# Exploring a minibinder's interface with Cmr5

The starting design is a 90-residue minibinder that lays a four-stranded sheet against the helices of Cmr5, a type III-B CRISPR-associated protein from Clostridia.

Target sequence: MGAIHDEMSKEAYEMVRKAGINNSEFRSLARAFPSMLQVNGLGNAIAFLYAKKNDQNKKDKKNEKDVKNVHDILYKEIECWTWRTLEHQQEEQAQKSENPKLPLDLMERITKLDSTGYRIYTDEIMHLCLWIKRFAEGMIKAEK

Starting binder sequence: SKVEKVKELAKEIIENSPLEDIMDKVVELAEEYKSDFDSVEIERLDQEEFSFLWIELKDFEKNEALEIILVWEEGAEEPGVSIEPYNPFN

Predicted starting complex, target first:
Amino acid sequence: MGAIHDEMSKEAYEMVRKAGINNSEFRSLARAFPSMLQVNGLGNAIAFLYAKKNDQNKKDKKNEKDVKNVHDILYKEIECWTWRTLEHQQEEQAQKSENPKLPLDLMERITKLDSTGYRIYTDEIMHLCLWIKRFAEGMIKAEK
Amino acid sequence: SKVEKVKELAKEIIENSPLEDIMDKVVELAEEYKSDFDSVEIERLDQEEFSFLWIELKDFEKNEALEIILVWEEGAEEPGVSIEPYNPFN
Repeated sequence: MGAIHDEMSKEAYEMVRKAGINNSEFRSLARAFPSMLQVNGLGNAIAFLYAKKNDQNKKDKKNEKDVKNVHDILYKEIECWTWRTLEHQQEEQAQKSENPKLPLDLMERITKLDSTGYRIYTDEIMHLCLWIKRFAEGMIKAEK
Repeated sequence: SKVEKVKELAKEIIENSPLEDIMDKVVELAEEYKSDFDSVEIERLDQEEFSFLWIELKDFEKNEALEIILVWEEGAEEPGVSIEPYNPFN
């Protein structure tokens, strides 16, 4: 039985709940992403999210659908989690300064990693995304 | 197949049991079949906000596996359920 990180599993549950129990597109992305990470590696998997989160269909003259971009959702979930868990160890100054609490961009961080950091990020993101996948499979309805 | 047998039994438990009993019964089902599969993994979480169960049973001879997921938030009347056979080599 694998070890369970209570904070990670609880956070993944909340991430999926916030995506919405009818968000079948997010369910599909969550199911596919761990395989992308495994097969294509961290850089390519995150670059995929980065490209898709910025590539929205805007040709419809009617109103833009108020459709949440699931790639942006997942990208930001990974971005915030890794900032908190992997970059938070770099102690904030002795007092809470005005450090912006927004994470540094995930792609910018990944492009600067050495081989050890790359492996650490890959492992953390894989564990998080497997939890997201499992919760998405259980909580979100598949598209008909 | 063994996977299809367990899949149908799990569905029966989920459909016919009170929510408070489902997790224990599905775990018990997986334990009953543990010697019949090459691998059985069980992960269970009981958190303040939700209950969660993940089970994976693998049959390497037939290249089949079954994944069972149960999850519900506190106060729910029914579980969220995913029961999916898959090929563990692909």

The binder's L45, F50, F52 and V71 meet a largely hydrophobic patch around the target's W131 and F135, while W54 and I69 lie against the target's R134. Toward one side, the binder's E67, S82 and E84 face charged residues, including the target's R31 and E137.

Every structure and binding effect here comes from computation, and none has been measured. Each trial makes one swap in the parent sequence, meaning the best design so far, and is judged against it.

## Trial 1: S82K

The binder's S82, on strand 4, rests against the target's E137. With lysine here, the design is predicted to bind more weakly. K82 forms a salt bridge with E137, but it also comes near the target's R31 and K133, and repulsion from those positive neighbors may outweigh the gain.

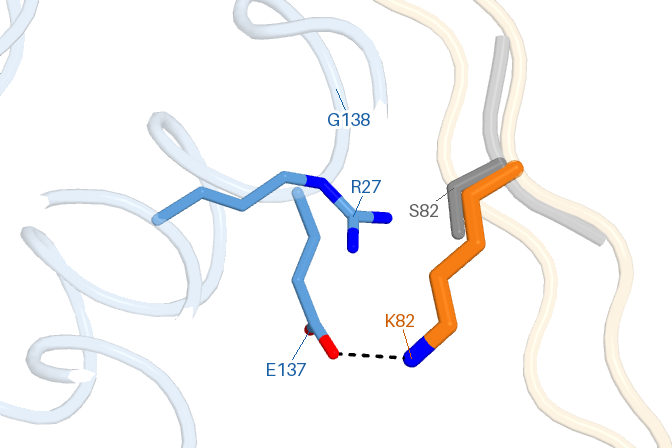
S82K near the target's R27, E137 and G138, with the old side chain gray, the new one orange and target residues blue. In every panel, a dashed line is a polar contact in that particular model; the text goes by what most predictions agree on, which may be fewer bonds.

## Trial 2: L45V

On strand 1, the binder's L45 nestles against the target's I4 and W131. Shortening it to valine is expected to hurt badly, and the binder no longer has a reliable modelled position. Valine is still hydrophobic, but it probably lacks the reach to cover W131.

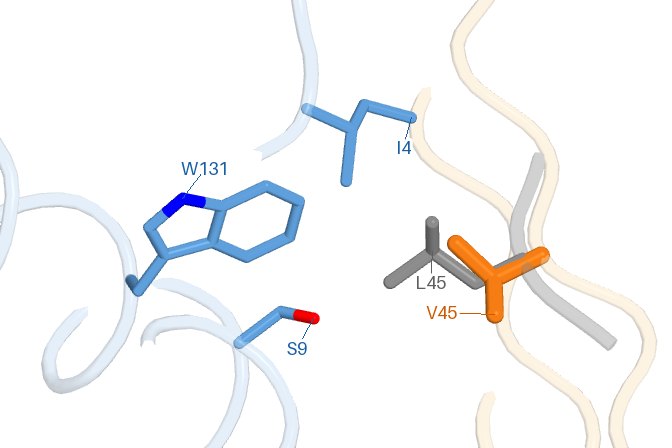
L45V overlaid on the parent's pose, with the target's I4, S9 and W131.

## Trial 3: E49D

The binder's E49 sits in a loop and only grazes the target's K10 and Y13. Aspartate keeps the charge on a shorter side chain. This variant is predicted to bind far more weakly, with no dependable docking arrangement. Such faint contacts do not explain so large an effect.

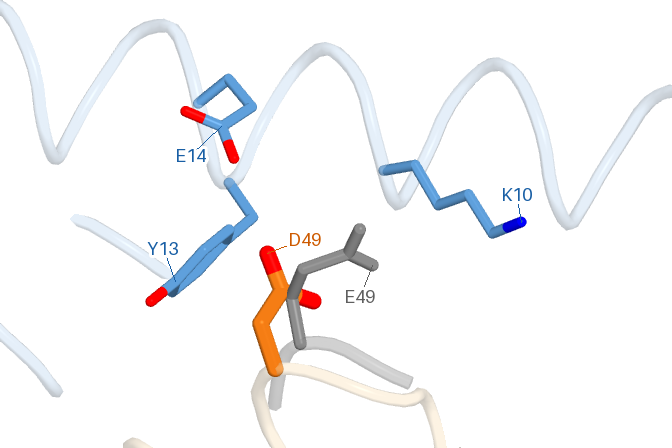
E49D beside the target's K10, Y13 and E14.

## Trial 4: F50I

From strand 2, the binder's F50 presses its ring against the target's K10, Y13 and F135. Isoleucine in its place is expected to hurt. I50 holds on to Y13 alone, which suggests that a branched aliphatic side chain cannot span this surface as a flat ring does.

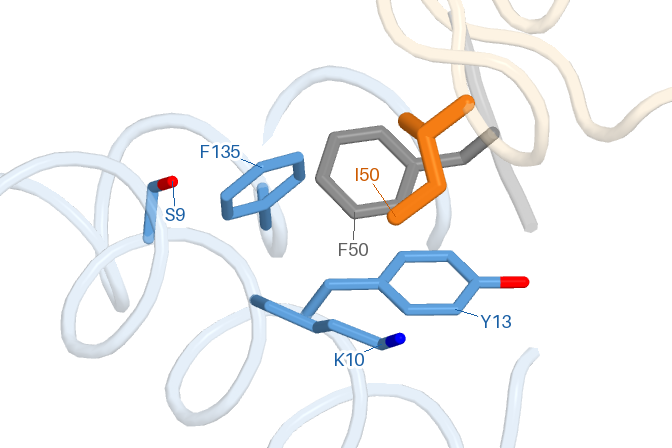
F50I among the target's S9, K10, Y13 and F135.

## Trial 5: F50Y

Tyrosine adds a hydroxyl to the same binder ring that contacts the target's K10, Y13 and F135. The result is predicted to bind more weakly. Y50 keeps Y13 and F135 but lets go of K10, perhaps because the ring shifts to accommodate its polar tip.

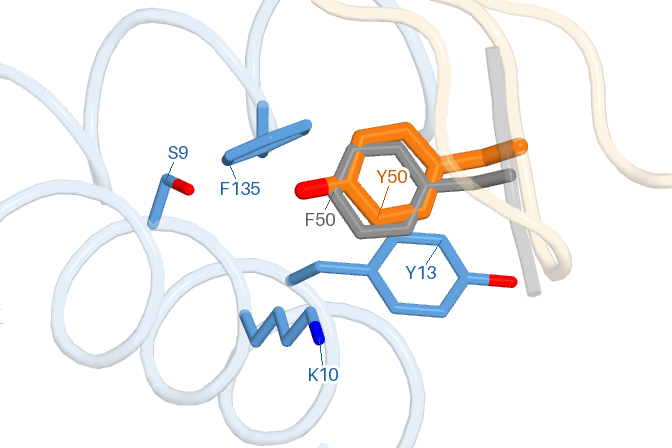
F50Y with the target's S9, K10, Y13 and F135.

## Trial 6: F50W

Tryptophan offers the target's K10, Y13 and F135 a larger ring system than the binder's F50 does. Predicted binding is about the same, so the parent sequence keeps phenylalanine. W50 preserves those contacts, and elsewhere the binder's E73 gains the target's Y13 while V71 loses F135. A broad aromatic face seems to suit the site, with no net reward for extra bulk.

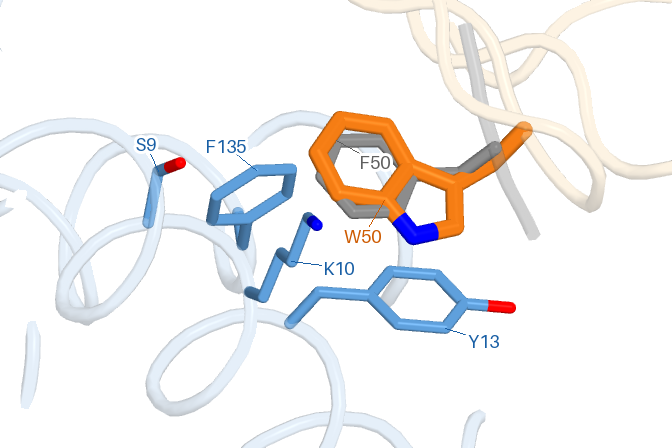
F50W against the target's S9, K10, Y13 and F135.

## Trial 7: L45Y

Back on strand 1, tyrosine replaces the binder leucine that touches the target's I4 and W131. The swap is expected to hurt severely, leaving the placement of the binder uncertain. Taken with the valine result, this suggests a site that fits leucine's size and shape closely.

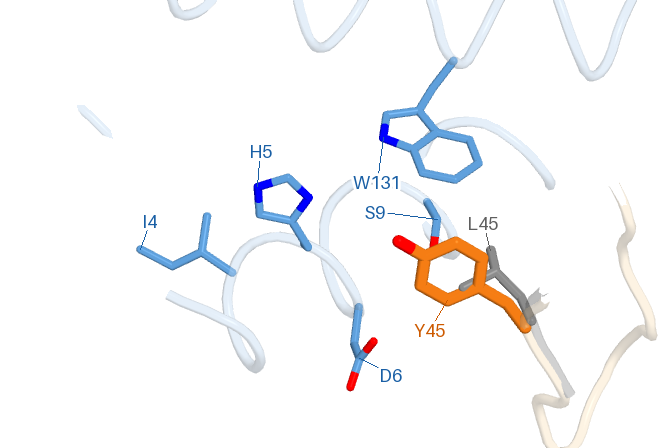
L45Y near the target's I4, H5, D6, S9 and W131.

## Trial 8: F50N

Asparagine puts a small polar amide where the binder's F50 meets the target's K10, Y13 and F135. The design is predicted to bind much more weakly, and no convincing complex emerges. Of the residues tried here, asparagine offers the least nonpolar surface, a likely reason that it fares worst.

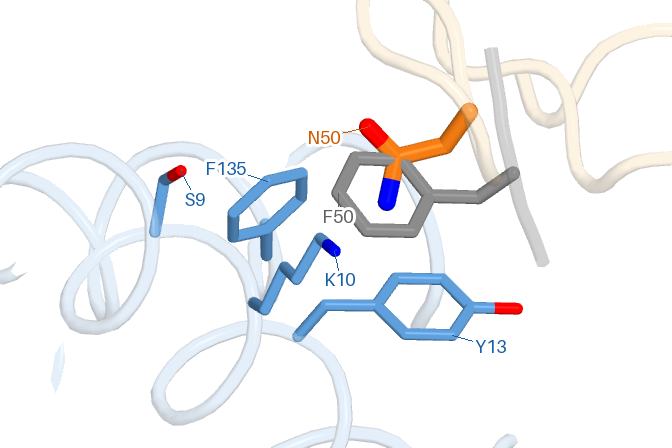
F50N facing the target's S9, K10, Y13 and F135.

## Trial 9: V71N

The binder's V71, on strand 3, tucks against the target's F135, G138 and M139. Asparagine is similar in size but polar, and it is expected to hurt a great deal. The model cannot settle on a binding position, plausibly because this greasy patch offers an amide little to replace the water it would shed.

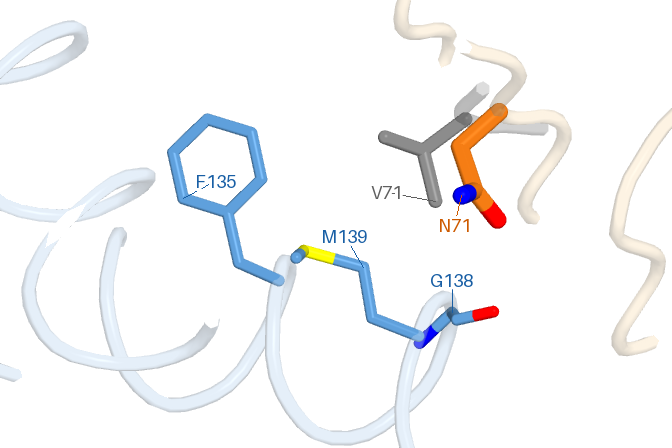
V71N beside the target's F135, G138 and M139.

## Trial 10: I69V

Also on strand 3, the binder's I69 leans on the target's R134 and E137. Valine trims away one carbon. This design is predicted to bind more tightly, and I69V joins the parent sequence. V69 only brushes the target's R134, E137 and G138, so added contact at this position is not the explanation. The smaller side chain may let the sheet settle more comfortably against the helix.

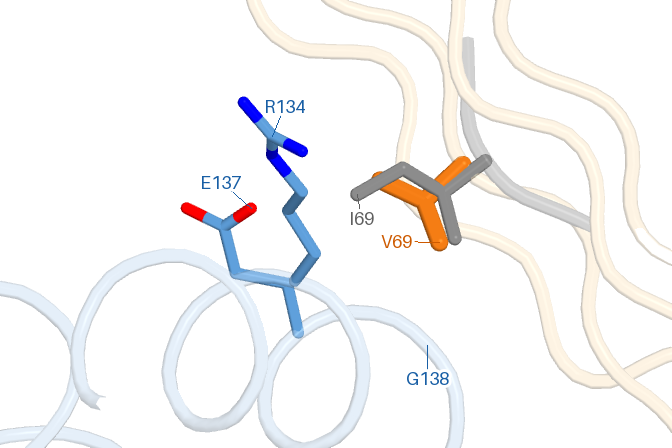
I69V opposite the target's R134, E137 and G138.

## Trial 11: E84R

In the new parent, the binder's E84 on strand 4 forms salt bridges with the target's R27 and R31, while lying near the like-charged E137. Reversing its charge with arginine is expected to hurt greatly, and the modelled binding position becomes unreliable. The swap probably turns attraction to the target's arginines into repulsion, which any pairing with E137 cannot offset.

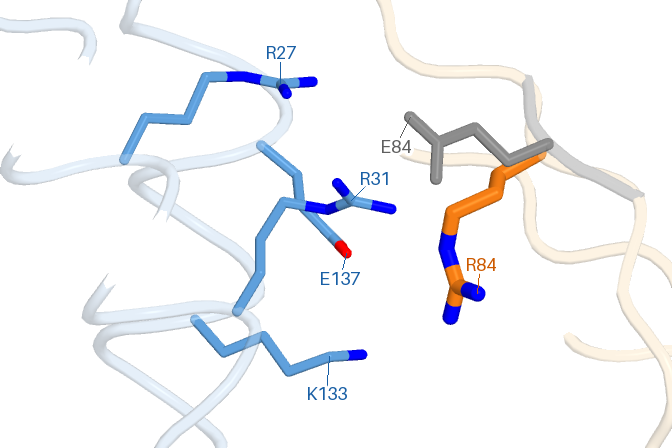
E84R overlaid on the parent's pose, with the target's R27, R31, K133 and E137.

## Trial 12: E67F

The binder's E67, on strand 3, now makes a salt bridge with the target's K133 and also sits close to the negative E137. With phenylalanine here, the design is predicted to bind far more weakly.

F67 lies against E137, but the bridge to K133 is gone. The wider interface shifts too: the binder's E49 pairs with the target's K10 and V69 meets G138, while V71 loses F135 and both S82 and E84 draw away from E137. The lost bridge and disturbed packing likely cost more than the new contacts and reduced repulsion return.

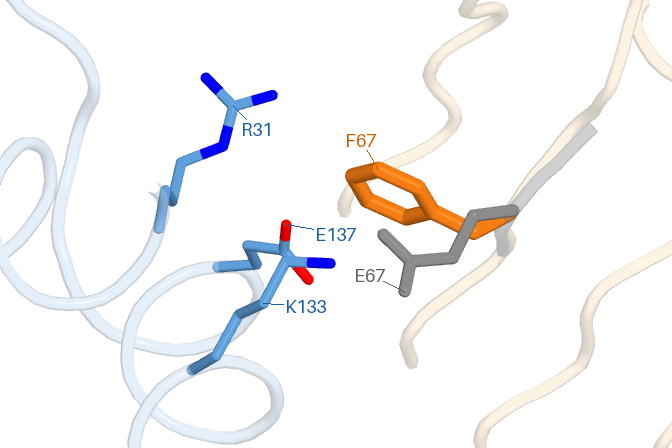
E67F near the target's R31, K133 and E137.

## Trial 13: V81S

On strand 4, the binder's V81 has only glancing contact with the target's E137 and G138. Swapping in the smaller, polar serine is expected to help, and V81S is carried forward alongside I69V. S81 touches the same residues just as lightly, while the binder's E49 now settles against the target's Y13. The benefit may be indirect, through a small adjustment of the sheet, though the contacts leave the cause open.

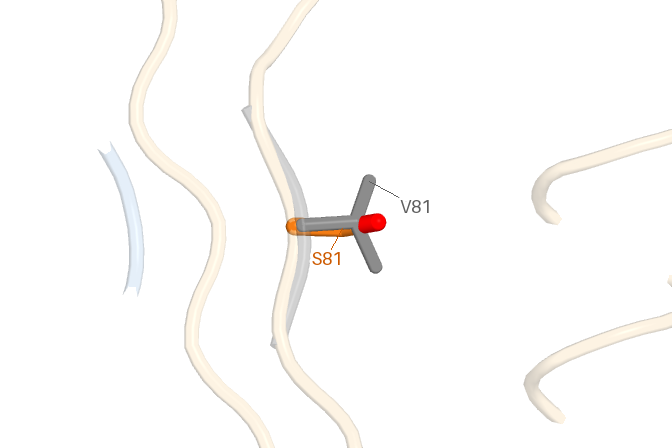
V81S, with no target residue close enough to be drawn.

## Trial 14: W54N

The binder's W54, on strand 2, lies against the target's R134. Replacing it with asparagine gives a design predicted to bind much more weakly. N54 hardly reaches R134. An indole ring can cover an arginine's long side chain and attract its positive charge, and losing that partnership is the likely cost.

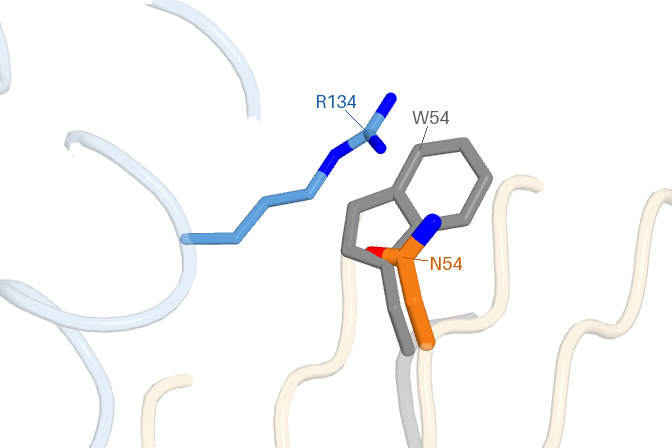
W54N next to the target's R134.

## Trial 15: E49F

The binder's loop residue E49, now resting on the target's Y13, becomes phenylalanine. Although this offers Y13 an aromatic partner, it is expected to hurt badly, and no trustworthy bound arrangement is found. Since aspartate also fared poorly, the loop may need glutamate's combination of length and charge.

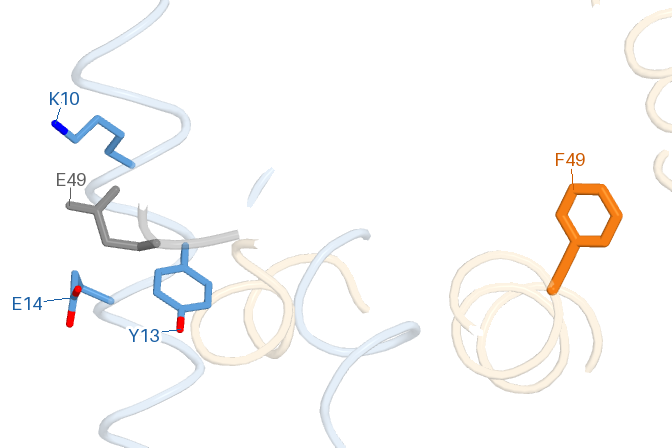
E49F overlaid on the parent's pose, with the target's K10, Y13 and E14.

## Trial 16: L9K

The binder's L9 lies in helix 1 and has no lasting contact with the target. Lysine leaves predicted binding essentially unchanged, and the swap is not kept. K9 stays clear of the target too, which probably explains why such a different side chain is tolerated.

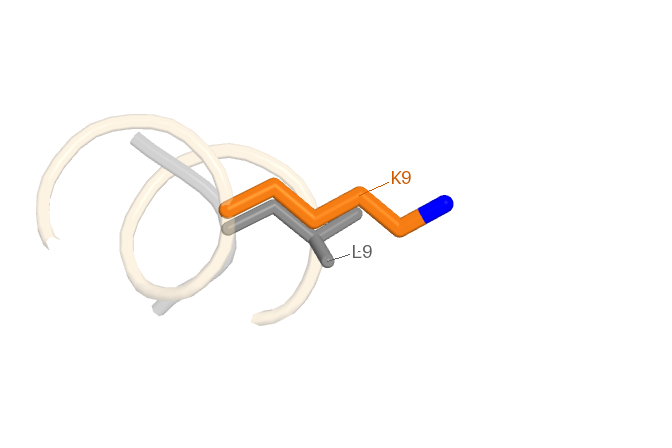
L9K, with no target residue near enough to appear.

## Trial 17: S82R

Arginine replaces the binder's S82, the serine that rests on the target's E137. The variant is predicted to bind far more weakly, and its position on the target is poorly defined. As with lysine, a long positive side chain seems ill suited to a spot where the target's own positive residues surround E137.

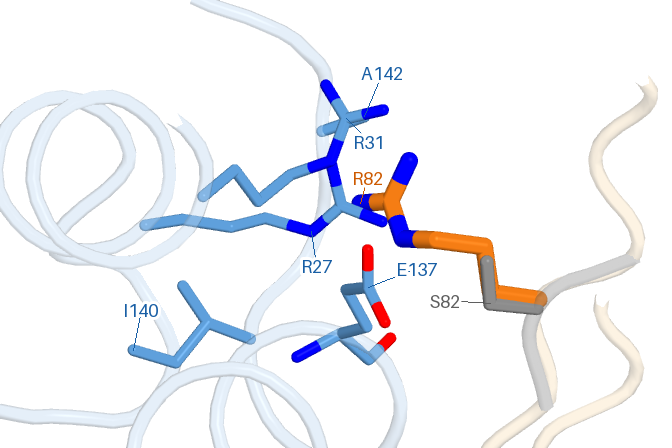
S82R overlaid on the parent's pose, with the target's R27, R31, E137, I140 and A142.

## Trial 18: G80N

The binder's G80, on strand 4, just skims the target's G138. Giving it an asparagine side chain is expected to hurt considerably. N80 still only skims G138, but the binder's E49 loses its hold on the target's Y13. The local contacts explain little, although glycine may permit a backbone shape or close approach that asparagine disturbs.

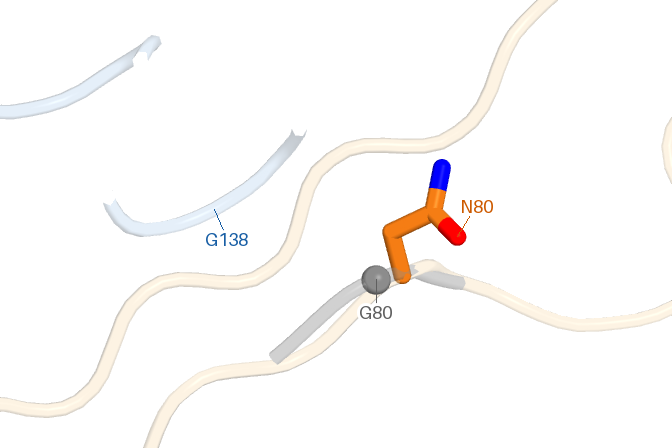
G80N near the target's G138.

## The final design

The best design overall is I69V+V81S. It is predicted to bind far more tightly than the starting design, and its interface is modelled with confidence.

Final binder sequence: SKVEKVKELAKEIIENSPLEDIMDKVVELAEEYKSDFDSVEIERLDQEEFSFLWIELKDFEKNEALEIVLVWEEGAEEPGSSIEPYNPFN

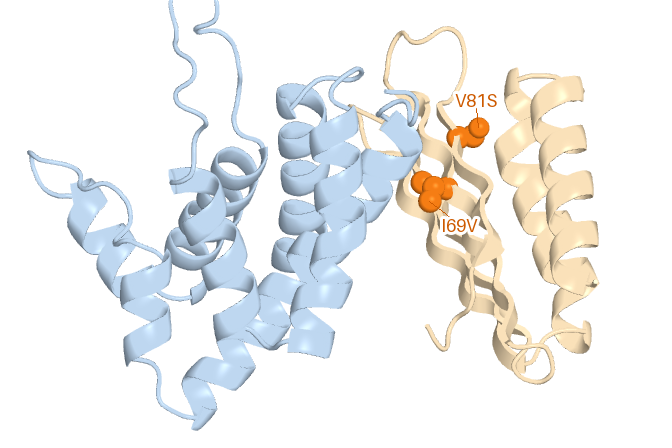
The final complex, with the target pale blue, the binder pale orange and the side chains changed by I69V+V81S as orange spheres.

## What Cmr5 wants from a binder

The predictions favor a closely fitted hydrophobic center. On the binder, that means leucine at 45 against the target's W131, phenylalanine or tryptophan at 50 across K10, Y13 and F135, and valine at 71 against F135, G138 and M139. The binder's W54 covers the target's R134, and F52 spans W131, R134 and F135, though no trial tests F52.

Around that center, the models favor binder glutamates: E67 for the target's K133, E84 for R27 and R31, and E49 beside Y13. The binder's E73, also untested, hydrogen-bonds to Y13. Near the target's E137 and G138, small binder side chains do best among those tried, namely V69, G80, S81 and S82.

The predictions argue against asparagine in place of the hydrophobic contacts, resizing the binder's L45, and positive charge at binder positions 82 and 84. The target's E137 looks like an inviting salt-bridge partner, but its positive neighbors appear to matter more.